# Fitting antibody loops to a mixed surface on ChrR

The chemical problem at this site was that greasy side chains, acidic groups and exposed backbone all lay close together. An antibody covering such a surface has to bury the nonpolar parts while giving the polar groups something in exchange for the water they lose. The target was the bacterial anti-ECF sigma factor ChrR.

Target sequence: MTEIVWKRLEDVTPQYVTEGISVCLLWQGKSNSQAMVVEIAPGAKWNGIDSHDDNSEEIFVISGIFNDGLRDYPAGTFIHHPIGSSHIPQSMTGCKLFIFYPAKLSK

Starting antibody Fv: VH: QVQLVESGGGVVRPGRSLRLSCAASGFTFSSYDMNWVRQAPGKGLEWVAYIFAGGGTSYYRDSVKGRFTISRDDSKNTLYLQMNSLRTEDTAVYYCARMYGSTKLKDFGDRYVDVWGLGTTVTVSS VL: DIVMTQSPLSLSVTPGEPASISCRSSQSSGDNYIFLFVDWYLQKPGHSPQLLIYLTSKRYSGVPDRFSGSGSGTEYTLKISRVEAEDVGVYYCMQELNYRLTFGQGTKLEIK

This is the structural model for those sequences.
């Protein structure tokens, strides 16, 4: 936490979290905060329900069309998923997302 | 009460086939990813195959790819391993293994084996 | 592909004394920035493996607090603060990446 951390996305090896969905972890902060890029292949869908019990989820759609199980979000869209919400990340076209999980507040 | 019990092991000649079964009880089988892990006599643990909850995609160690098929029947709470073209180096105890995995995207690295079966012995010899 | 290398492969310990087992993860060419976890398993003689430590440092339910795990990057350690006779067996580290599991070679723990 004492220095600037920076990464180029091209230097991060993707990790698949389910069929057709991969994560590039950019930064792991304190209190479970995280920054990542998520890629969803065309037609891919999260296997289960993604719930936000401890952290909100801040999403920016870099490319393609993201669907959270409720509606489509084209590139350039910012989405705030509050604590207590849940959804099923998916994409018919494929998409690339920046996702930030802010530090959770004290219990 | 969570239990995994393998069956179907035996002694066979090289080139033959066997099908292993793993009966699951005490949990919602359809909600868990599953693995086969084997252990040759006097050797360490070796991962064999992975299957998603719901029976979608499967992954295999390179040495068994094309010869072994992992599958599941959620209505019977049963995991299977079809082993074709068996070789002497496939001789091992085969364990059924339950994979815990978080459904939260934030916890993408939270995957580990939490429950192991009793094992069934496969011997491939001339 | 990840390779997990354990050290030592065999360990003989006087009851009541500490023990330490290391596990080193190899890195694929092309730079690995993925944050990874290591799990630890014990296989007692004649038994199936059992989970001791998950997500590098968390004790599984029912595991005595004399067991602890730590590590990051490529280096991971399992420690037993005071070895007991029931701790005899083979210890394995494991790492999962992209639905492929890799075990270390195992470390056999014996009582002197």
């Amino acid at each position: 936490m004492t220095e600037i951390v920076w990464k180029r996305l091209e230097d991060v090896t993707p990790q698949y979290v389910t069929e057709g969905i991969s994560v590039c972890l950019l930064w792991q902060g304190k209190s479970n905060s995280q920054a990542m890029v998520v890629e969803i292949a065309p037609g891919a869908k999260w296997n289960g329900i993604d719930s936000h019990d401890d952290n909100s989820e801040e999403i920016f759609v870099i490319s393609g069309i993201f669907n959270d199980g409720l509606r489509d979000y084209p590139a350039g869209t910012f989405i705030h998923h509050p604590i207590g919400s849940s959804h099923i990340p998916q994409s018919m076209t494929g998409c690339k997302l920046f996702i930030f999980y802010p530090a959770k507040l004290s219990k | 009460q969570v239990q995994l019990v393998e069956s179907g092991g035996g002694v066979v000649r090289p080139g033959r086939s066997l099908r292993l079964s793993c009966a699951a009880s005490g949990f919602t089988f359809s909600s868990y990813d599953m693995n086969w892990v084997r252990q040759a006599p006097g050797k360490g643990l070796e991962w064999v195959a992975y299957i998603f909850a719901g029976g979608g995609t499967s992954y295999y160690r390179d040495s068994v790819k094309g010869r072994f098929t992992i599958s599941r029947d959620d209505s019977k709470n049963t995991l299977y391993l079809q082993m074709n073209s068996l070789r002497t180096e496939d001789t091992a105890v085969y364990y059924c293994a339950r994979m815990y995995g978080s459904t939260k995207l934030k916890d993408f690295g939270d995957r580990y084996v939490d429950v192991w079966g009793l094992g069934t012995t496969v011997t491939v010899s001339s | 592909d990840i390779v997990m290398t354990q050290s030592p492969l065999s360990l003989s310990v006087t009851p009541g004394e500490p023990a330490s087992i290391s596990c080193r993860s190899s890195q694929s060419s092309g730079d690995n920035y993925i944050f990874l976890f290591v799990d630890w398993y014990l296989q007692k003689p004649g038994h199936s493996p059992q989970l001791l430590i998950y997500l590098t440092s968390k004790r599984y339910s029912g595991v005595p607090d004399r067991f602890s795990g730590s590590g990051s990057g490529t280096e991971y350690t399992l420690k037993i603060s005071r070895v007991e006779a029931e701790d005899v067996g083979v210890y394995y580290c494991m790492q999962e990446l992209n639905y492929r599991l890799t075990f270390g070679q195992g470390t056999k723990l014996e009582i002197k």

All structures and binding effects here were computed, not measured. Numbering is sequential along each chain and follows no antibody scheme. Each variant was built on and compared with the incumbent, meaning the best design up to that point.

## Variant 1: heavy-chain Thr103Tyr

When heavy-chain Thr103Tyr was modeled, the complex was strongly destabilized. This CDR-H3 threonine had hydrogen-bonded through its backbone to target Trp46 and had also bonded to the backbone of target Ile49. The variant could not be placed reliably, so its contacts were unknown. A broad, rigid ring may have been hard to fit against this target loop. The starting design stayed.

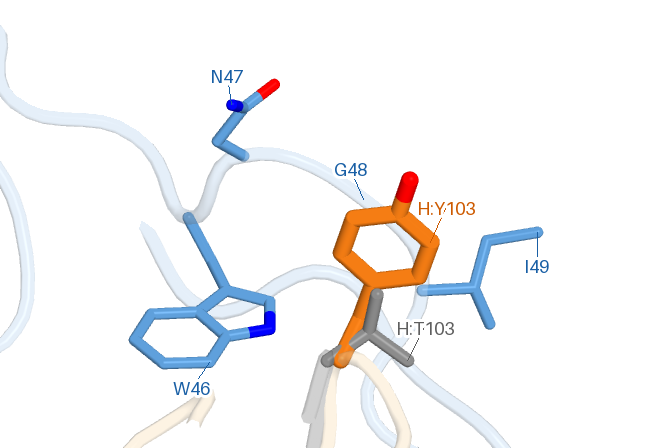
Heavy-chain Thr103Tyr near target Trp46 and Ile49, with the old side chain in gray, the new one in orange and target residues in blue. The close-ups each come from a single predicted structure, whose polar contacts are dashed; a bond that most other predictions lack is treated as absent in the text.

## Variant 2: light-chain Phe35Leu

When light-chain Phe35Leu was introduced into the incumbent, predicted binding improved. Both side chains rested against target Leu25, but with leucine the CDR-L1 backbone also formed a hydrogen bond to target Gln15. The smaller residue plausibly let the loop settle into bonding range while preserving the hydrophobic contact. The mutation was carried forward.

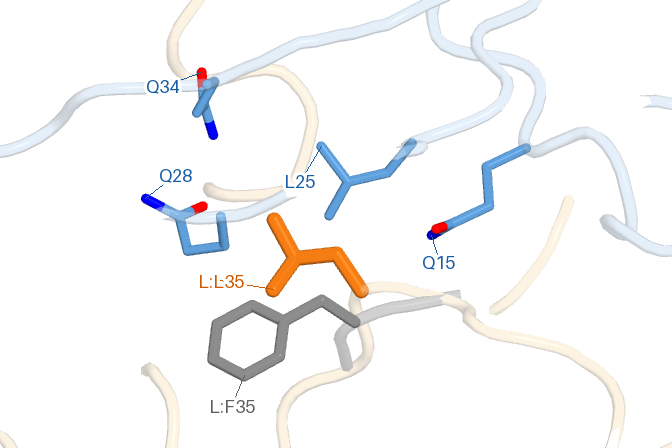
Light-chain Phe35Leu beside target Gln15 and Leu25.

## Variant 3: heavy-chain Lys104Arg

With heavy-chain Lys104Arg in place, computed binding was about the same as for the incumbent. The CDR-H3 lysine had made a salt bridge to target Asp53, and arginine extended that pairing to Asp54. Extra salt bridges often buy little, because the charged groups must shed water to form them, and that may have applied here. Lysine was retained.

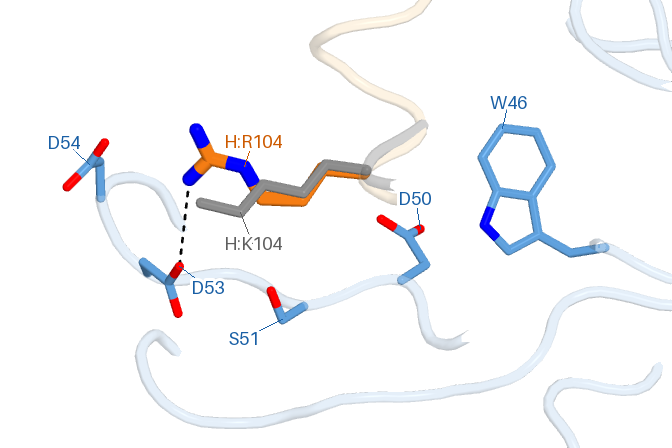
Heavy-chain Lys104Arg with target Asp50, Asp53 and Asp54.

## Variant 4: light-chain Leu97His

Basically, light-chain Leu97His pushed predicted binding sharply downward. The CDR-L3 leucine had only grazed target Gln15, and the variant gave no dependable binding geometry. So slight a contact did not explain so large a loss, although a polar ring might have disturbed the packing of the antibody's own loops. Leucine stayed.

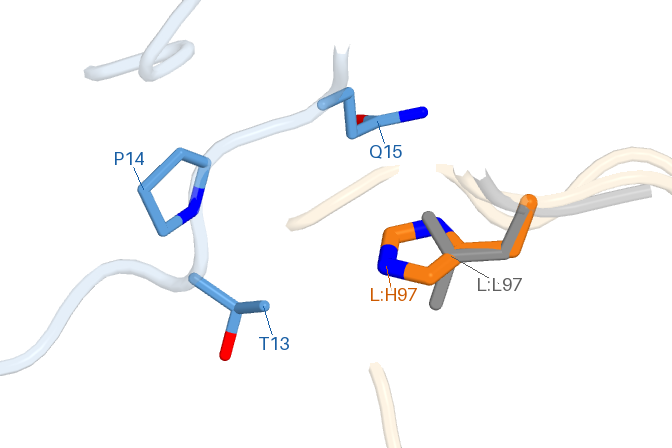
Light-chain Leu97His, overlaid on the incumbent's pose, near target Thr13, Pro14 and Gln15.

## Variant 5: heavy-chain Leu105Pro

Of the incumbent and the heavy-chain Leu105Pro variant, the better predicted binder was the incumbent, by far. This CDR-H3 leucine had lain against target Val38 and Trp46, with its backbone hydrogen-bonded to target Asp50. No trustworthy arrangement emerged for the variant. Proline has a shorter reach, lacks an amide hydrogen and restricts the backbone, so it could have spoiled both the packing and the bonding.

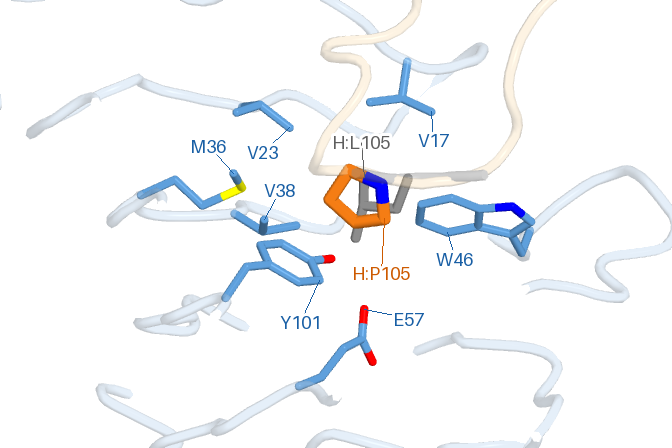
Heavy-chain Leu105Pro among target Val23, Met36, Val38 and Trp46.

## Variant 6: heavy-chain Phe52Lys

The predicted verdict on heavy-chain Phe52Lys was a setback. The CDR-H2 ring had leaned on target Glu19, whereas lysine touched and hydrogen-bonded to target Thr18. Meanwhile, light-chain Tyr99 lost its packing against that same threonine. The new bond apparently did not repay the lost aromatic contacts, and phenylalanine was kept.

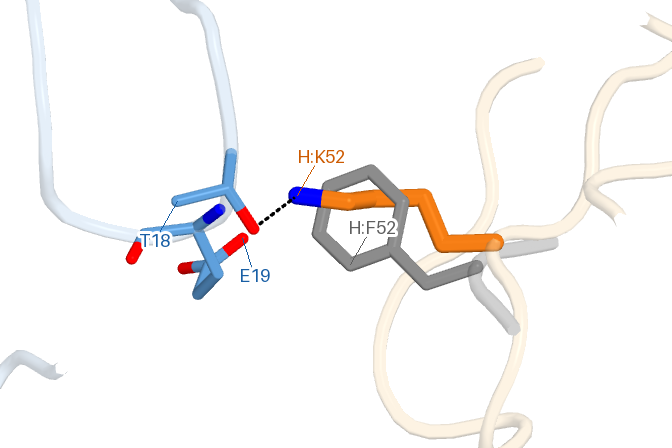
Heavy-chain Phe52Lys next to target Thr18 and Glu19.

## Variant 7: heavy-chain Thr57Asn + light-chain Leu35Thr

When heavy-chain Thr57Asn + light-chain Leu35Thr was modeled, the complex was greatly destabilized. In CDR-H2, heavy-chain Thr57 had touched and hydrogen-bonded to target Glu19, while light-chain Leu35 had engaged target Gln15 and Leu25. The variant's placement was too uncertain to read. A short, polar threonine may have covered target Leu25 poorly, but the effects of the mutations could not be separated. Both were dropped.

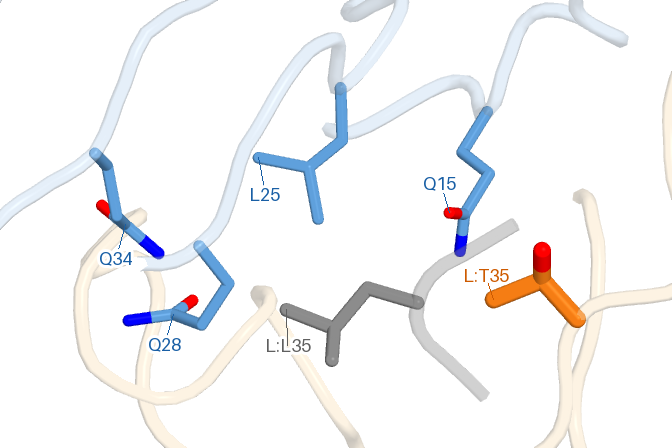
Light-chain Leu35Thr, superimposed on the incumbent's pose, with target Gln15 and Leu25.

## Variant 8: heavy-chain Lys106Trp

When heavy-chain Lys106Trp went into the incumbent, predicted binding was severely weakened. The CDR-H3 lysine had fitted against target Asn32, Asn55 and Tyr101 and hydrogen-bonded to the backbone of that Asn32. Tryptophan yielded no credible bound structure. A likely reading was that a slender, flexible chain suited this space and a bulky indole did not. The incumbent stood.

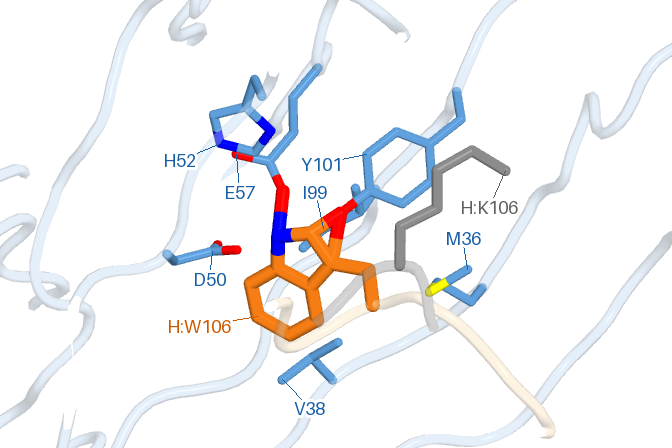
Heavy-chain Lys106Trp with target Met36, Asp50, His52, Glu57 and Tyr101.

## Variant 9: heavy-chain Thr57Tyr + light-chain Asn32Trp

With heavy-chain Thr57Tyr + light-chain Asn32Trp in place, modeled binding was weaker than for the incumbent. Tyrosine still touched target Glu19 but lacked threonine's hydrogen bond to it. In CDR-L1, tryptophan gave up asparagine's hydrogen bond to target Thr13 and lay against target Val5 and Lys7. Each mutation thus replaced a polar bond with aromatic bulk, and either could have caused the loss. Neither was kept.

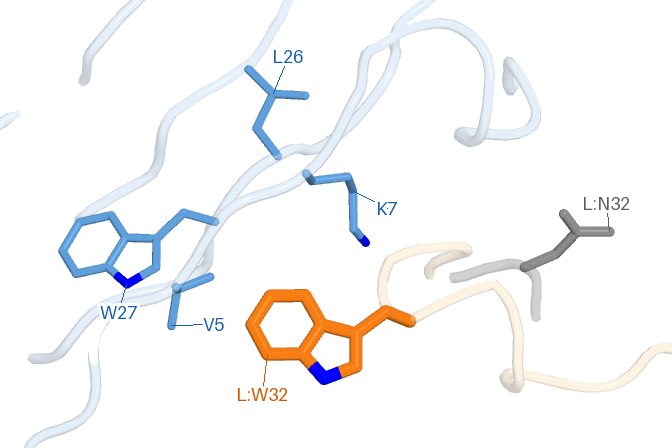
Light-chain Asn32Trp near target Val5 and Lys7, with the incumbent overlaid on the variant's pose.

## Variant 10: heavy-chain Phe108Trp

Basically, heavy-chain Phe108Trp pushed computed binding upward. This CDR-H3 ring covered a patch of target strands made up of Gln15, Val17, Val23, Leu25 and Met36. Tryptophan preserved that coverage and added a hydrogen bond to target Gln34. An indole offers a broad nonpolar face with an NH at its edge, which probably suited a greasy patch with a polar rim.

Other contacts shifted too. Heavy-chain Lys106 gained a backbone hydrogen bond to target Gln34 and lost its bond to target Asn32. Heavy-chain Thr57 stopped packing against target Glu19, and heavy-chain Arg111 released the backbone of target Tyr16. This variant became the incumbent.

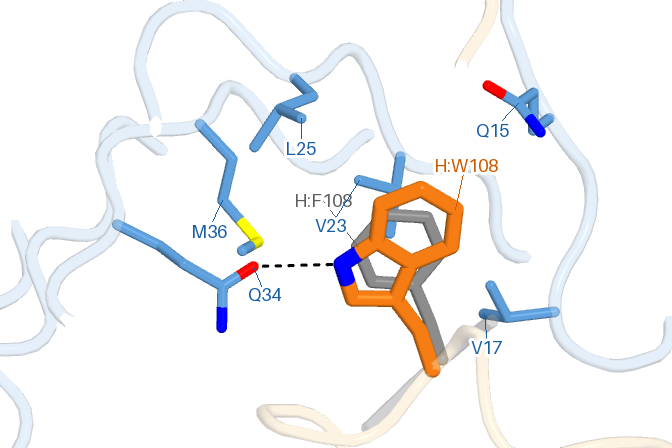
Heavy-chain Phe108Trp with target Val17, Val23, Leu25, Gln34 and Met36.

## Variant 11: heavy-chain Arg111Ser + light-chain Leu35Ile

Between the incumbent and heavy-chain Arg111Ser + light-chain Leu35Ile, the incumbent was much the better predicted binder. The CDR-H3 arginine had only brushed target Val17, while the leucine had supplied packing to target Leu25 and a backbone bond to Gln15. The variant had no reliable docked position. Isoleucine's branching near the backbone might have upset CDR-L1, or arginine might have supported CDR-H3, but the pair left the cause open.

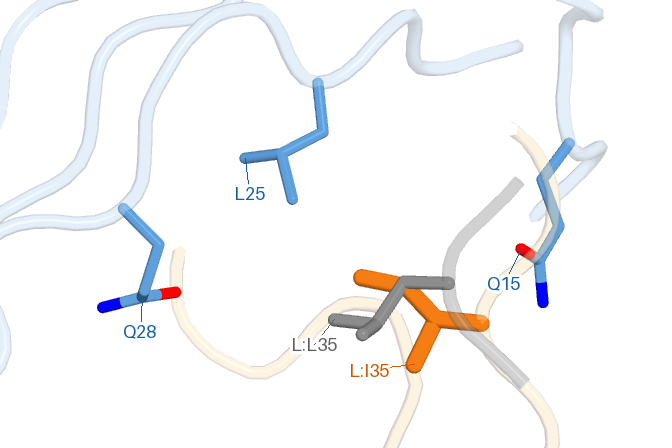
Light-chain Leu35Ile beside target Gln15, Leu25 and Gln28.

## Variant 12: light-chain Asn98Arg

In summary, light-chain Asn98Arg was a major predicted setback. The CDR-L3 asparagine had nestled against target Tyr16 and hydrogen-bonded to its backbone. Arginine lost those interactions and bonded to the backbone of target Pro14. The short amide seemed to match the distance to this strand in a way the long, charged chain could not. Asparagine stayed.

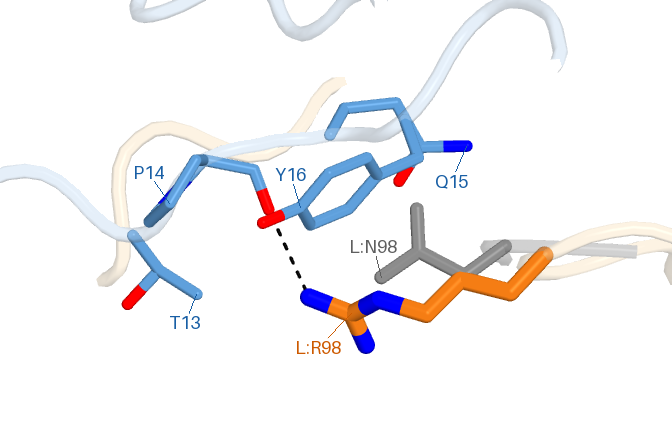
Light-chain Asn98Arg alongside target Pro14, Gln15 and Tyr16.

## Variant 13: light-chain Tyr33Arg

When light-chain Tyr33Arg was modeled, the stability of the complex was essentially unaffected. The CDR-L1 tyrosine had contacted target Lys7, Asp11 and Val12. With arginine, that packing gave way to a main-chain hydrogen bond with the backbone of target Thr13. Either the exchange was even or this position contributed little. Tyrosine was retained.

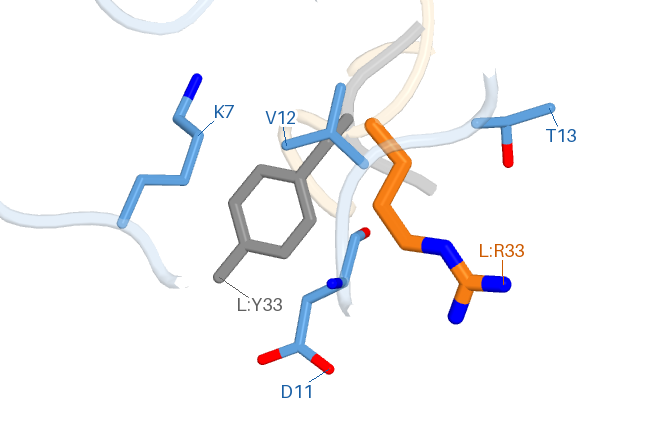
Light-chain Tyr33Arg near target Lys7, Asp11, Val12 and Thr13.

## Variant 14: heavy-chain Thr103Lys

Introducing heavy-chain Thr103Lys into the incumbent left predicted binding essentially unchanged. The backbone hydrogen bond to target Trp46 survived, and lysine added a bond to the backbone of target Asn47. New hydrogen bonds also linked heavy-chain Thr57 to target Glu19 and light-chain Asn98 to target Pro14, without evident benefit. Set beside the tyrosine result, this suggested that the position tolerated flexible length better than rigid bulk. Threonine stayed.

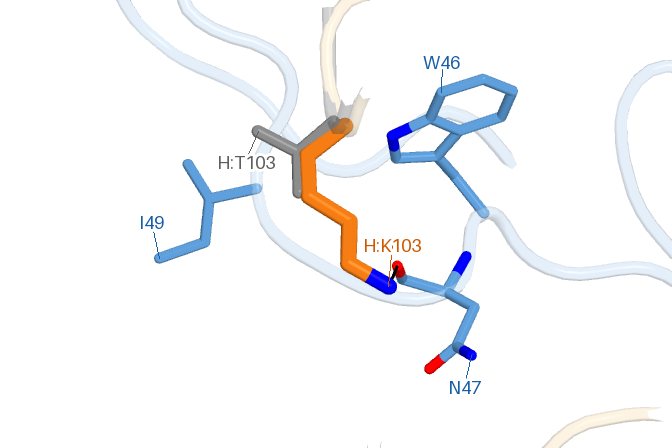
Heavy-chain Thr103Lys with target Trp46, Asn47 and Ile49.

## Variant 15: heavy-chain Trp108Ile

With heavy-chain Trp108Ile in place, expected binding was weaker than for the incumbent. Isoleucine still reached target Gln15, Val23 and Leu25, but lost Val17, Met36 and the hydrogen bond to Gln34. Packing also disappeared between heavy-chain Lys106 and target Asn55, and between light-chain Leu97 and target Gln15, although heavy-chain Arg111 regained its bond to target Tyr16. Hydrophobicity alone was apparently not enough without the area to span the patch. Tryptophan was kept.

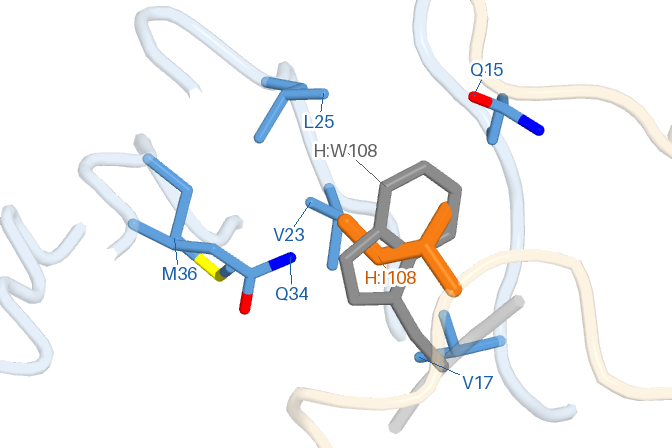
Heavy-chain Trp108Ile with target Gln15, Val17, Val23, Leu25, Gln34 and Met36.

## Variant 16: heavy-chain Phe52Lys in the Trp108 background

Basically, heavy-chain Phe52Lys drove predicted binding far downward in this background. Lysine now replaced the ring's packing against target Glu19 with a salt bridge. However, heavy-chain Thr57 lost its hydrogen bond to that glutamate, and light-chain Tyr99 lost both its packing and its hydrogen bond with target Thr18. In both backgrounds, lysine seemed to win a polar contact at its neighbors' expense. It was again discarded.

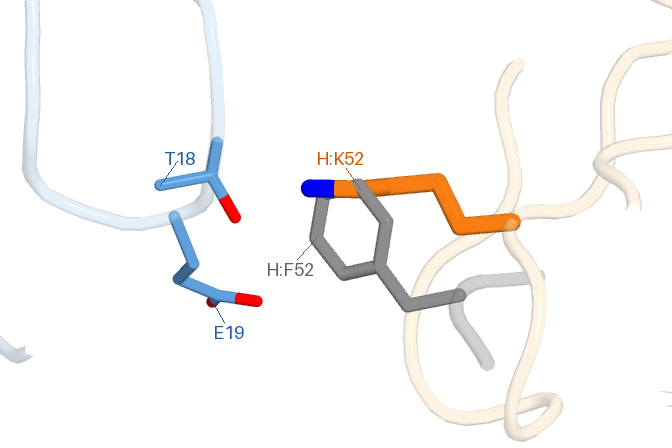
Heavy-chain Phe52Lys shown with target Thr18 and Glu19.

## Variant 17: heavy-chain Lys106Glu + light-chain Tyr99Met

Of the incumbent and heavy-chain Lys106Glu + light-chain Tyr99Met, the better predicted binder was the variant, by a wide margin. Glutamate kept the backbone bond to target Gln34 and the packing against target Asn55 and Tyr101. It added a hydrogen bond to that Asn55 and a backbone bond to Tyr101. It also sat close to target Asp54, a like charge, but heavy-chain Lys104 moved its salt bridge from target Asp53 to Asp54, which may have eased the repulsion.

In CDR-L3, methionine lay against target Tyr16 and Val17, giving up tyrosine's contacts with Thr18. Heavy-chain Phe52 picked up packing against that threonine, heavy-chain Thr57 gained a backbone bond to target Glu19, and light-chain Asn98 lost its packing against target Tyr16. Neither mutation was tried alone, so the credit belonged to the pair, and both were carried forward.

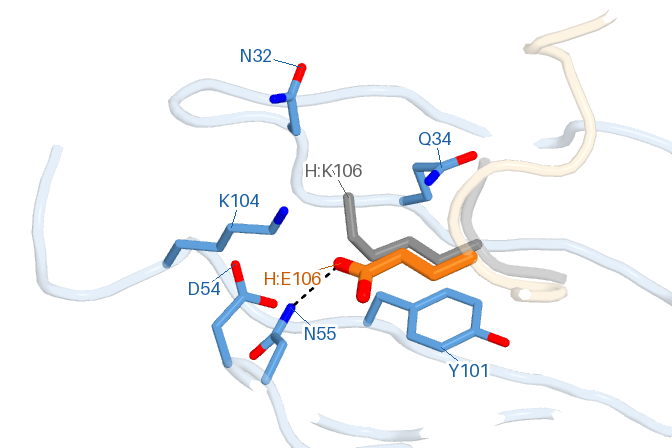
Heavy-chain Lys106Glu among target Gln34, Asp54, Asn55 and Tyr101.

## The best design

The best design overall combined heavy-chain Lys106Glu + Phe108Trp with light-chain Phe35Leu + Tyr99Met. It was predicted to bind far better than the start, and its interface was modeled with confidence.

Final sequence: VH: QVQLVESGGGVVRPGRSLRLSCAASGFTFSSYDMNWVRQAPGKGLEWVAYIFAGGGTSYYRDSVKGRFTISRDDSKNTLYLQMNSLRTEDTAVYYCARMYGSTKLEDWGDRYVDVWGLGTTVTVSS VL: DIVMTQSPLSLSVTPGEPASISCRSSQSSGDNYILLFVDWYLQKPGHSPQLLIYLTSKRYSGVPDRFSGSGSGTEYTLKISRVEAEDVGVYYCMQELNMRLTFGQGTKLEIK

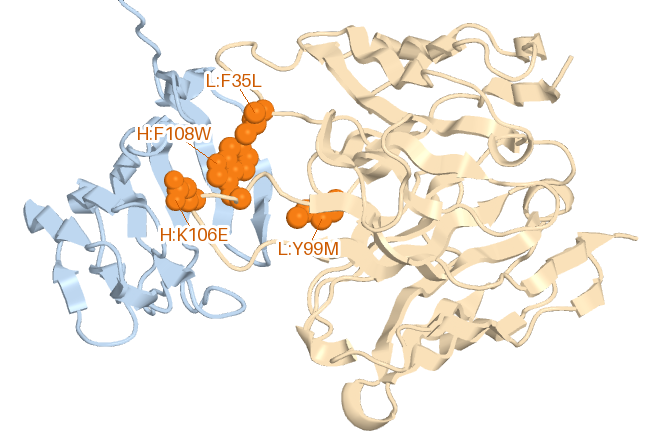
The whole final complex, with the target in pale blue, the antibody in pale orange and the side chains that differ from the start as orange spheres.

## What this target wanted from a binder

The predictions favored an interface carried largely by CDR-H3. At heavy-chain 108, tryptophan beat both phenylalanine and isoleucine, covering the hydrophobic patch while bonding to target Gln34. Heavy-chain 105 did best with leucine against target Trp46, and either lysine or arginine at heavy-chain 104 served the acidic loop. At heavy-chain 106, the best design used a slender polar chain, glutamate, whose benefit was seen only together with light-chain Met99.

Around that core, the models preferred leucine at light-chain 35 and 97, and a short amide at light-chain 98 to meet the target backbone. Heavy-chain Phe52 and Thr57 supplied an aromatic face and a small hydrogen-bonding partner for target Glu19. Light-chain 33 accepted tyrosine or arginine, and heavy-chain 103 accepted threonine or lysine.

The predictions argued against large rings at heavy-chain 103 and 106, proline at heavy-chain 105, histidine at light-chain 97, and long cationic chains at heavy-chain 52 or light-chain 98. A new hydrogen bond or salt bridge was no guarantee of better predicted binding, especially when it came at the cost of existing packing.